# An antibody Fv at the surface of a DUF5085 protein

## The starting interface

The starting design is an antibody Fv that sits across strands and neighbouring loops of a DUF5085 family protein from Macrococcus canis. All structures and binding outcomes here are computed predictions, not measurements.

Target sequence: MPEIDMILLPDCAKIELELEKDTWLSDFYEINNFFIDREYYQTGPVVFTKEFLSLDADKYIVYVPLNKEIQDIPELKLQYEELLHVLPTVSTKCLDEDDFEAAYESIREFCKESDLIITNNNFYHVMLDYPGGVLFEIHAQVEAGDSFE

Starting design: VH: DVQLQESGPSLVKPSQTLSLTCSVTGDSLTNELYSWIRKFPGNRLEYMGFVIYNIFTFYNPSLKSRISITRDTSKNQYYLDLNSVTTEDTATYYCANDLFEYWGQGTLVTVSA VL: DIVLTQSPATLSVTPGNSVSLSCRASQSVSKNLHWYQQKSHESPRLLIKYATKLASGIPSRFSGSGSGTDFTLSINSVETEDFGMYFCQQLKKLGMTFGGGTKLEIK

This is the structural model for those sequences.
Amino acid sequence: MPEIDMILLPDCAKIELELEKDTWLSDFYEINNFFIDREYYQTGPVVFTKEFLSLDADKYIVYVPLNKEIQDIPELKLQYEELLHVLPTVSTKCLDEDDFEAAYESIREFCKESDLIITNNNFYHVMLDYPGGVLFEIHAQVEAGDSFE
Amino acid sequence: DVQLQESGPSLVKPSQTLSLTCSVTGDSLTNELYSWIRKFPGNRLEYMGFVIYNIFTFYNPSLKSRISITRDTSKNQYYLDLNSVTTEDTATYYCANDLFEYWGQGTLVTVSA
Amino acid sequence: DIVLTQSPATLSVTPGNSVSLSCRASQSVSKNLHWYQQKSHESPRLLIKYATKLASGIPSRFSGSGSGTDFTLSINSVETEDFGMYFCQQLKKLGMTFGGGTKLEIK
Repeated sequence: MPEIDMILLPDCAKIELELEKDTWLSDFYEINNFFIDREYYQTGPVVFTKEFLSLDADKYIVYVPLNKEIQDIPELKLQYEELLHVLPTVSTKCLDEDDFEAAYESIREFCKESDLIITNNNFYHVMLDYPGGVLFEIHAQVEAGDSFE
Repeated sequence: DVQLQESGPSLVKPSQTLSLTCSVTGDSLTNELYSWIRKFPGNRLEYMGFVIYNIFTFYNPSLKSRISITRDTSKNQYYLDLNSVTTEDTATYYCANDLFEYWGQGTLVTVSA
Repeated sequence: DIVLTQSPATLSVTPGNSVSLSCRASQSVSKNLHWYQQKSHESPRLLIKYATKLASGIPSRFSGSGSGTDFTLSINSVETEDFGMYFCQQLKKLGMTFGGGTKLEIK
């Protein structure tokens, strides 16, 4: 059931990636190896947005929270983001990529019923550790609708 | 620099409503949240809640039936109402910004018959 | 609910010595932990943000470390103005709970 929430992550590497639809999750795990090899360690959940690119690929923006500041690496489309701060959000949870569309619709229905405007159609996906896999916490950034003006 | 200032009565009787104002000045923060926090006589801090747009609220569950936090955007002020107070609500009340970098000076409210 | 447990409850120290204060969370808060100093009759003062970052205007003798559930505030060469209460706060989940505090007092 959707609820009011937030995302707050310091010291992120923000990376733009074009990933294949059938390998994106394993590609995320390989990104972690890149950081470990350079003595950067993940300190919280990975967060990403996804938008359509083609039939075979999507464009991702990935935020990896790190133990320390990282220098920008333009040739890898990697930028340091001191704080990922998204508030307020409407969030809901799901266990599987196959359930993303249902989660998005649940958030849209909640926002419609509550007169909330989704300000960015590229929802944030927070990847939480879960026994046997990953739990996805999906967030839409929102603001008050016209009835509150 | 942001400045916050709490104001309101210093003495409230049991069963009445405690009403406080947080005035925000400086680099105007028109659409960010501000929080209310209180410190009890035993040096325990309690996060009370926040509001954004007079609709997005979070209230500490221990206070949920008694607390209301509202905003007047034209005055850049936030308000705390706490209903049906008891002597256990005696505390110093603070407002703070959303990342807690700036705090008001605090106002002591005593609940006494 | 995320519970923050600070230890010790009271720490006596001679000025010039160094100390470490502990904050333990009941579940992971990542790096979303702030440290505050509060002296008598004053507002809380932000010392360390996000576990390790020194807040603006705070002397470098203060430092923070940790992530997840175990966090430490260190004060190198304690000065007389450092005596007072120290609190940790989590900002991982709404509710933004505080620890019970550590009182730093002169030995």

Binder residues carry H: or L: for the heavy or light chain, and target residues have no prefix. Numbering is sequential along each chain and follows no antibody scheme.

On the heavy side, H:Leu33 and H:Ile52 cover the Leu87–Pro88 loop, while H:Phe56 lies among Ile4, Pro88, Leu116, Val142 and Glu143. The light chain follows the stretch from Met6 to Asp11. L:Leu94 and L:Met96 meet Met6, and L:Asn32, L:Tyr50 and L:Leu91 gather around Leu8. L:Lys31 and L:Lys53 both form salt bridges with Asp11.

## The heavy loops near His85 and Phe148

Trial 1 puts serine in place of H:Asp98, a CDR-H3 residue that only grazes His85. Our model suggests that this hinders recognition of the target, so the starting design stays. Serine finds no lasting contact, and H:Ile52 loses its packing against Leu87. The aspartate may help position the heavy loops despite touching so little itself.

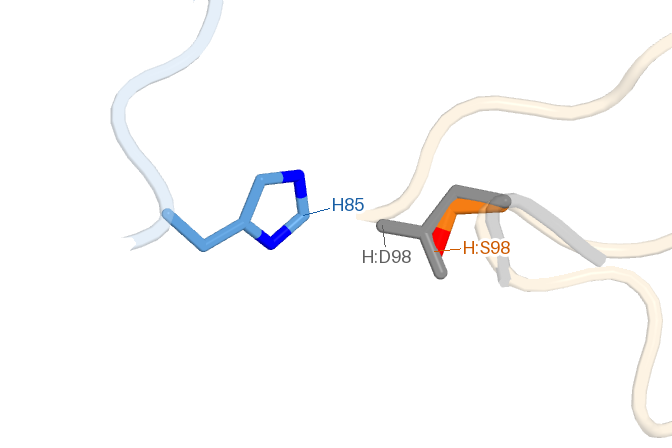
Serine in place of H:Asp98 near His85, with the old side chain gray, the new one orange and target residues blue, as in every close-up. Only one of the repeated predictions is pictured each time, with dashes for its possible hydrogen bonds; the description keeps to bonds found in a majority of the models.

Trial 2 combines serine in place of H:Ile55, which rests on Phe148, with aspartate in place of L:Leu94, which rests on Met6. In terms of predicted binding, the pair makes the binder far inferior to the best design so far. No reliable placement on the target emerges. Both changes put polar groups against nonpolar partners, which could be costly, but their effects cannot be separated.

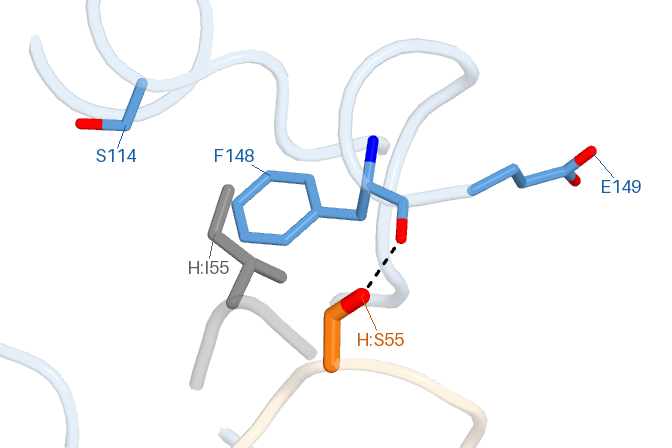
Serine in place of H:Ile55, with Ser114, Phe148 and Glu149.

## The Leu8–Asp11 stretch and the Pro88 patch

Trial 3 puts arginine in place of L:Lys31 in CDR-L1. The lysine pairs with Asp11, touches Thr43 and hydrogen-bonds to the Asn67 backbone. One would expect this variant to bind more tightly than the best design so far, and it is carried forward. Arginine keeps Asp11 and Thr43, adds Pro10 and moves the backbone bond to Leu66. Elsewhere, H:Leu99 reaches Leu8, and L:Leu94 reaches Ile4 and Asp5. The broad guanidinium group may fit these loops better than lysine's compact charged tip.

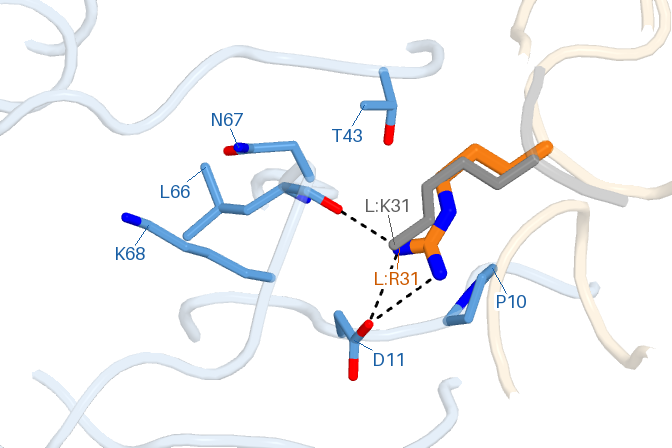
Arginine in place of L:Lys31, with Pro10, Asp11, Thr43, Leu66 and Asn67.

Trial 4 tries glycine in place of L:Tyr50, which covers Leu8, Pro10 and Leu83, and asparagine in place of L:Leu91, another partner of Leu8. As a result, predicted affinity falls sharply, and the pair is dropped. The Fv has no convincing bound position. Stripping two nonpolar contacts from Leu8 at once is a plausible cause.

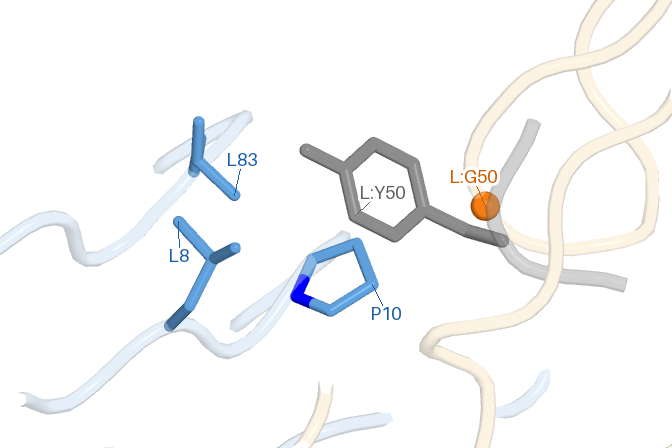
Glycine in place of L:Tyr50, with Leu8, Pro10 and Leu83.

Trial 5 puts methionine in place of H:Phe56 in CDR-H2, whose ring now touches Ile4, Pro88, Leu116 and Val142 through Ala144. Introducing it is predicted to leave binding about the same, and phenylalanine stays. Methionine gives up Glu143 and Ala144 but retains the other partners, suggesting that a flexible nonpolar chain can stand in for the ring.

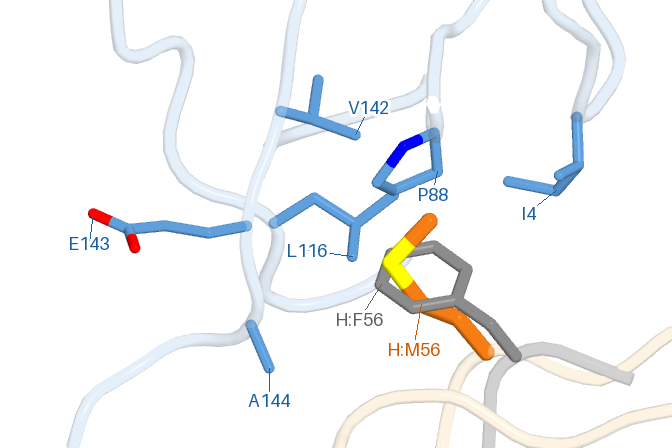
Methionine in place of H:Phe56, with Ile4, Pro88, Leu116 and Val142 through Ala144.

Trial 6 puts glycine in place of L:Asn32, which hydrogen-bonds to the Leu8 backbone. Against the best design so far, the change likely ties on modelled binding, and it is not kept. Glycine only brushes Leu8, and both H:Leu99 and L:Leu91 lose that residue, while L:Lys93 gains a salt bridge with Asp5. Either the hydrogen bond is dispensable or the new charge pair may offset the losses.

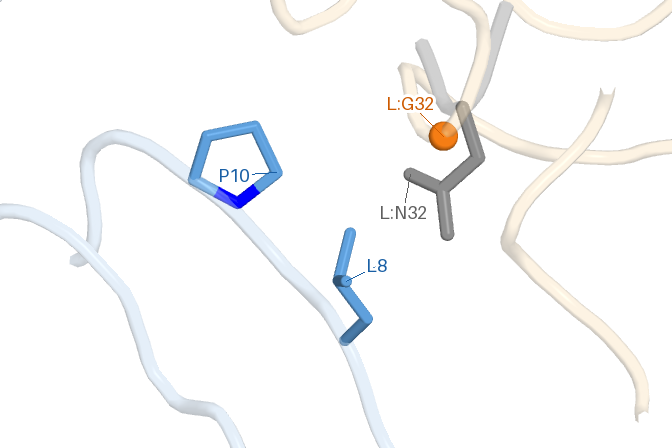
Glycine in place of L:Asn32, with Leu8 and Pro10.

Trial 7 pairs lysine in place of H:Tyr53, which lies on Glu143 and Ala144, with tryptophan in place of L:Arg31, which engages Pro10, Asp11, Thr43 and Leu66. Our model suggests that the pair severely hinders recognition, and neither change is kept. There is no trustworthy complex to inspect. A rigid indole might crowd the loops around Thr43, and the missing tyrosine ring might matter just as much.

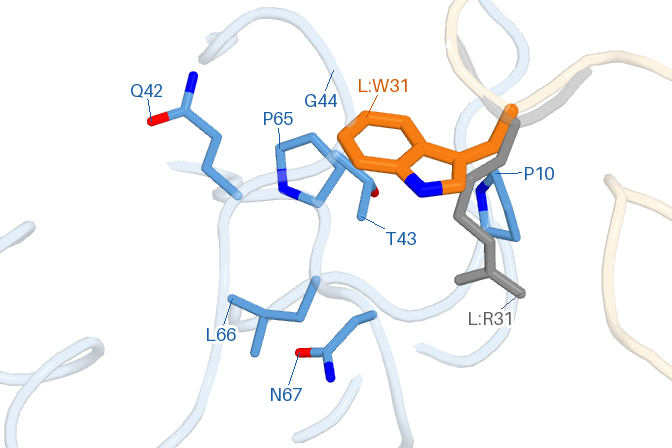
Tryptophan in place of L:Arg31, laid onto the earlier design's pose, with Pro10, Thr43, Leu66 and Asn67.

Trial 8 puts tyrosine in place of L:Asn32, the partner of the Leu8 backbone. In terms of predicted binding, this makes the binder far inferior to the best design so far, so asparagine remains. The variant cannot be placed on the target with confidence. Since glycine is tolerated here, lack of room for the ring is a likelier cause than loss of the hydrogen bond.

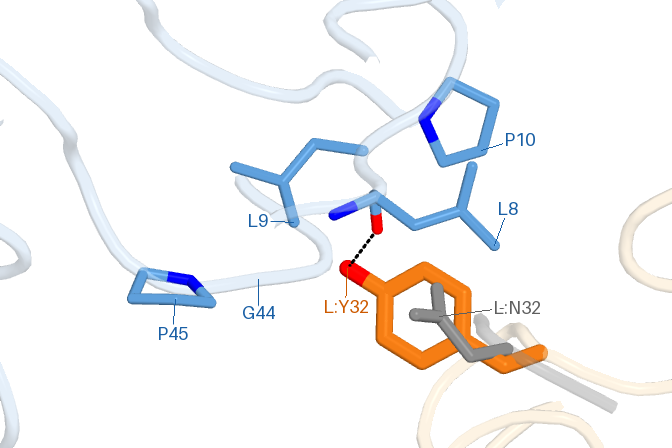
Tyrosine in place of L:Asn32, with Leu8, Leu9, Pro10, Gly44 and Pro45.

## Around Met6 and the Thr43–Pro45 loop

Trial 9 puts asparagine in place of L:Lys93, a CDR-L3 residue in glancing contact with Met6. One would expect the variant to bind about as tightly as the best design so far, and it is set aside. Asparagine is just as marginal to Met6, and H:Leu99 slips off Leu8. This side chain appears to contribute little.

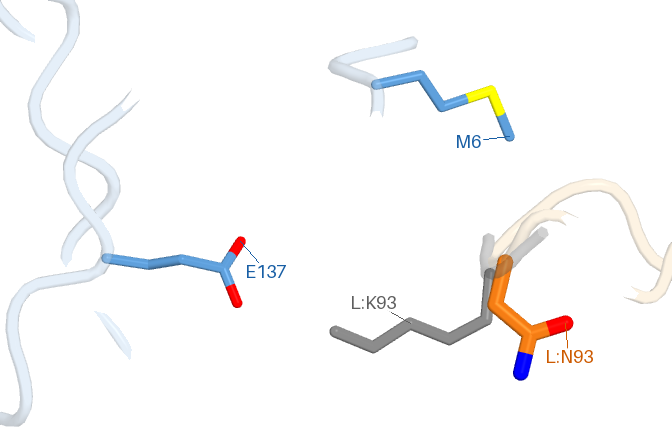
Asparagine in place of L:Lys93, with Met6 and Glu137.

Trial 10 combines aspartate in place of H:Asn54, which skims Phe148, with tyrosine in place of L:Ser30, by now only lightly in touch with Thr43, Gly44 and Pro45. As a result, predicted affinity increases greatly, and both changes are carried forward. Tyrosine lies against Leu9, Gly44 and Pro45, aspartate has no stable partner, and H:Ile55 gains Ala144. Aromatic rings sit well on proline and on the exposed backbone of glycine, so the tyrosine offers the more visible explanation, although neither change is tested alone.

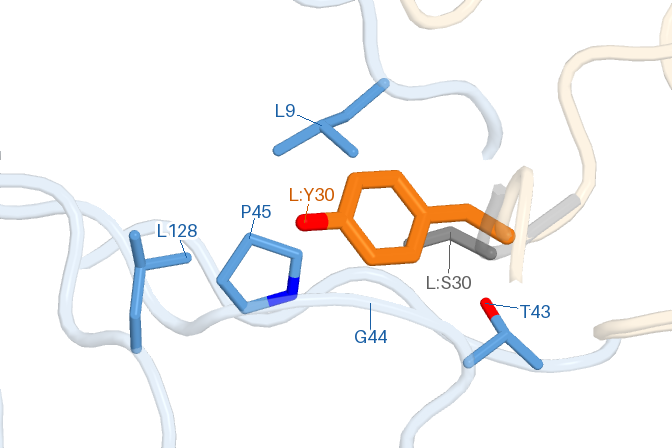
Tyrosine in place of L:Ser30, with Leu9, Thr43, Gly44, Pro45 and Leu128.

Trial 11 tries phenylalanine in place of H:Leu33, which touches Leu87, and tryptophan in place of L:Leu94, which spans Ile4, Asp5 and Met6. Introducing them is expected to leave binding essentially intact, and both leucines stay. Phenylalanine keeps Leu87, while tryptophan covers Asp5 and Met6 and hydrogen-bonds to the Ile4 backbone. H:Glu32 gains Leu87, but H:Phe56 loses Glu143 and H:Leu99 loses His85. The larger rings seem to fit, with gains and losses perhaps cancelling.

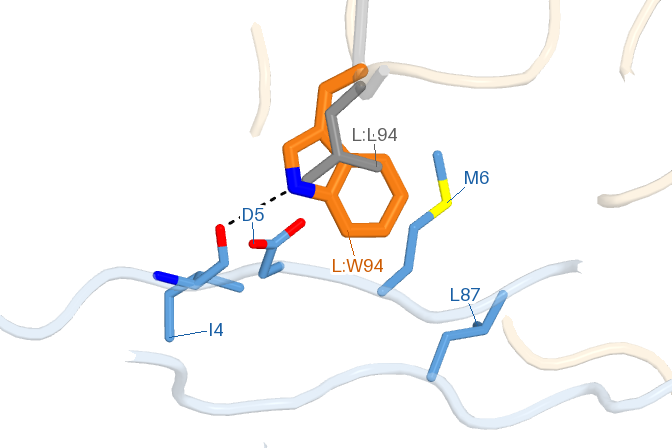
Tryptophan in place of L:Leu94, with Ile4, Asp5, Met6 and Leu87.

Trial 12 puts aspartate in place of L:Asn32, bonded to the Leu8 backbone, and arginine in place of L:Leu94, lying along Ile4 to Met6. Against the best design so far, the pair likely loses heavily on modelled binding, and it is dropped. No dependable binding arrangement appears. Both changes bring charge to sites where shedding water may be costly. Trial 2 also places a charge at L:94, but likewise alongside a second change.

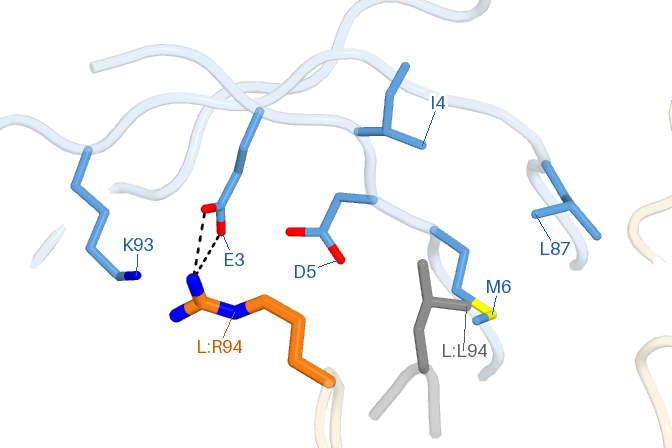
Arginine in place of L:Leu94, with target residues Glu3 through Met6, Leu87 and Lys93.

## The nonpolar surface at Ile4, Met6 and Pro88

Trial 13 combines tyrosine in place of H:Phe56, on the patch around Ile4 and Pro88, with isoleucine in place of H:Leu99, which touches His85. Our model suggests that the pair has little effect on recognition, and it is not adopted. Tyrosine retains only Ile4, and H:Ile55 loses Ala144. Meanwhile, the new isoleucine touches both Leu8 and His85, and H:Asp98 gains Leu87. Added packing by CDR-H3 may make up for what CDR-H2 gives away.

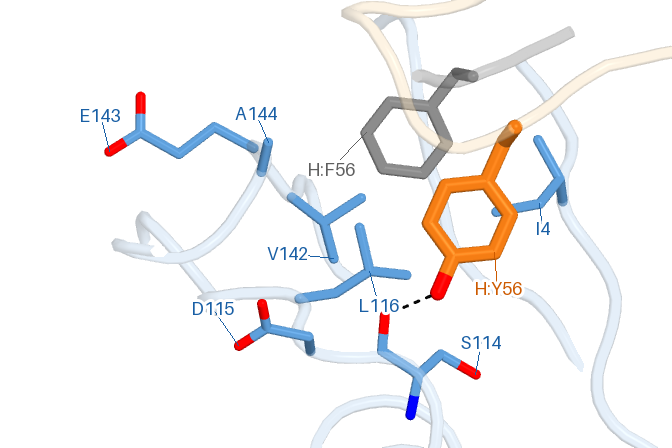
Tyrosine in place of H:Phe56, with Ile4, Leu116, Val142 and Glu143.

Trial 14 puts isoleucine in place of H:Phe56, on that same patch, and tyrosine in place of L:Met96, which meets Met6. In terms of predicted binding, the pair makes the binder superior to the best design so far, and both are carried forward. Isoleucine holds Ile4, Pro88, Leu116 and Glu143 but not Val142, and tyrosine still meets Met6. The contacts do not explain the gain, which could reflect a closer fit at either site.

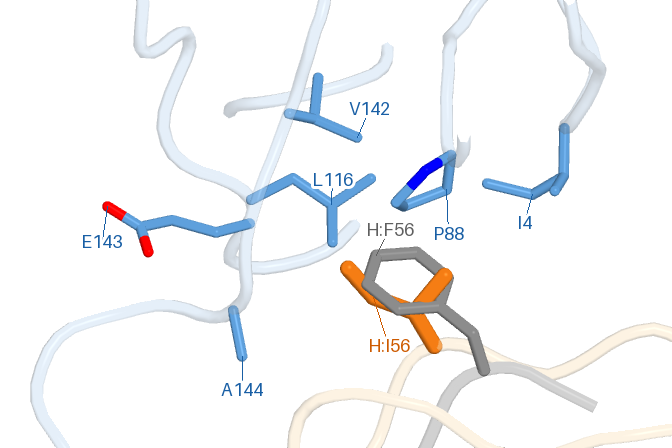
Isoleucine in place of H:Phe56, with Ile4, Pro88, Leu116, Val142 and Glu143.

Trial 15 tries glycine in place of H:Tyr34, which has no consistent target contact, and phenylalanine in place of L:Tyr96, against Met6. One would expect this variant to bind about as tightly as the best design so far, and both tyrosines remain. Glycine also lacks a partner, and phenylalanine keeps Met6, so the hydroxyl at L:96 appears unnecessary.

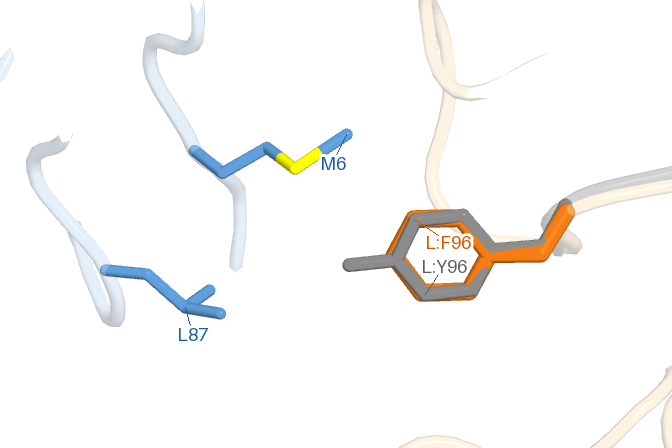
Phenylalanine in place of L:Tyr96, with Met6 and Leu87.

## The acidic residues Asp11 and Asp115

Trial 16 puts methionine in place of L:Arg31, which touches Pro10 and Thr43, pairs with Asp11 and bonds to the Leu66 backbone. With this change, predicted affinity holds, and arginine stays. Methionine keeps only Thr43, so the contacts do not account for the tie. The salt bridge seems dispensable in this design, and arginine's earlier advantage over lysine may owe more to fit than to charge.

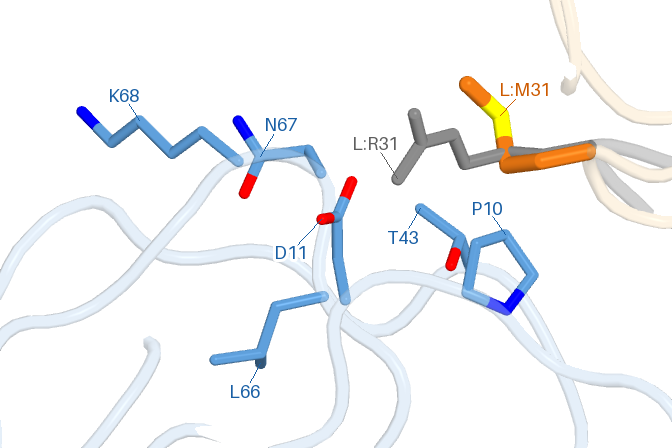
Methionine in place of L:Arg31, with Pro10, Asp11, Thr43 and Leu66.

Trial 17 combines arginine in place of H:Ile55, which rests on Ala144, with threonine in place of L:Lys53, which pairs with Asp11. Introducing them is predicted to leave binding much as it is, and neither is kept. Arginine retains Ala144, packs and forms a salt bridge with Asp115, and hydrogen-bonds to the backbones of Ser114 and Asp115. Threonine has no lasting contact. The new polar network may balance the lost charge pair, or both may matter little.

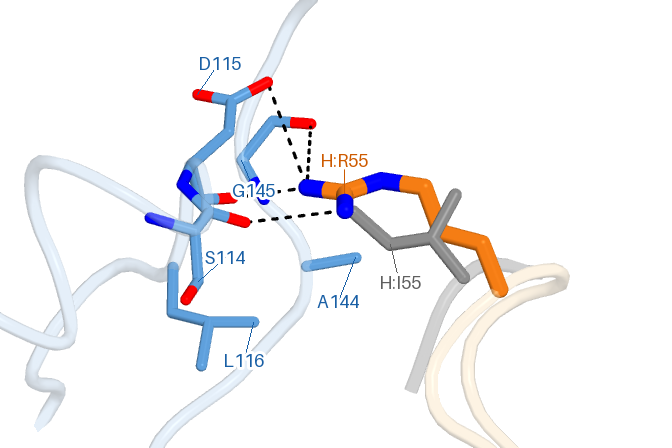
Arginine in place of H:Ile55, with Ser114, Asp115, Leu116 and Ala144.

## The interface as a whole

The best design overall comes from trial 14 and is predicted to bind far better than the start, with a confidently modelled interface. Its new residues are H:Asp54, H:Ile56, L:Tyr30, L:Arg31 and L:Tyr96.

Final design: VH: DVQLQESGPSLVKPSQTLSLTCSVTGDSLTNELYSWIRKFPGNRLEYMGFVIYDIITFYNPSLKSRISITRDTSKNQYYLDLNSVTTEDTATYYCANDLFEYWGQGTLVTVSA VL: DIVLTQSPATLSVTPGNSVSLSCRASQSVYRNLHWYQQKSHESPRLLIKYATKLASGIPSRFSGSGSGTDFTLSINSVETEDFGMYFCQQLKKLGYTFGGGTKLEIK

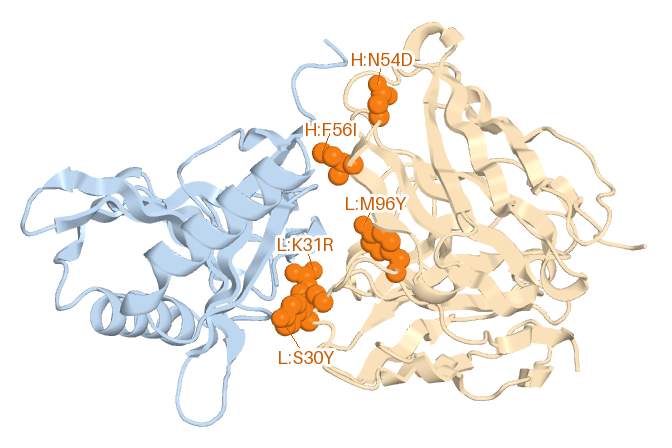
The whole final complex, with the target pale blue, the binder pale orange and side chains that differ from the start as orange spheres.

The predictions favor a light chain that covers the stretch from Ile4 to Pro10 with nonpolar and aromatic side chains. That means L:Tyr50 and L:Leu91 on Leu8, leucine or tryptophan at L:94, and tyrosine or phenylalanine at L:96 against Met6. They also favor L:Tyr30 on Leu9, Gly44 and Pro45, which arrives together with H:Asp54 in the largest gain. At L:31, arginine is preferred to lysine, and methionine later does about as well. Either salt bridge to Asp11 appears expendable, but removing both is untested.

On the heavy side, the predictions favor keeping H:Asp98 and nonpolar cover over Leu87 and Pro88 from H:Leu33, H:Ile52 and H:Tyr53. H:56 accepts several largely hydrophobic shapes and needs no ring.

The clearest thing to avoid is a bulky ring at L:32, where asparagine or glycine fits. Paired changes also warn, less directly, against charge at L:94, against stripping the cover from Leu8, and against combining tryptophan at L:31 with lysine at H:53.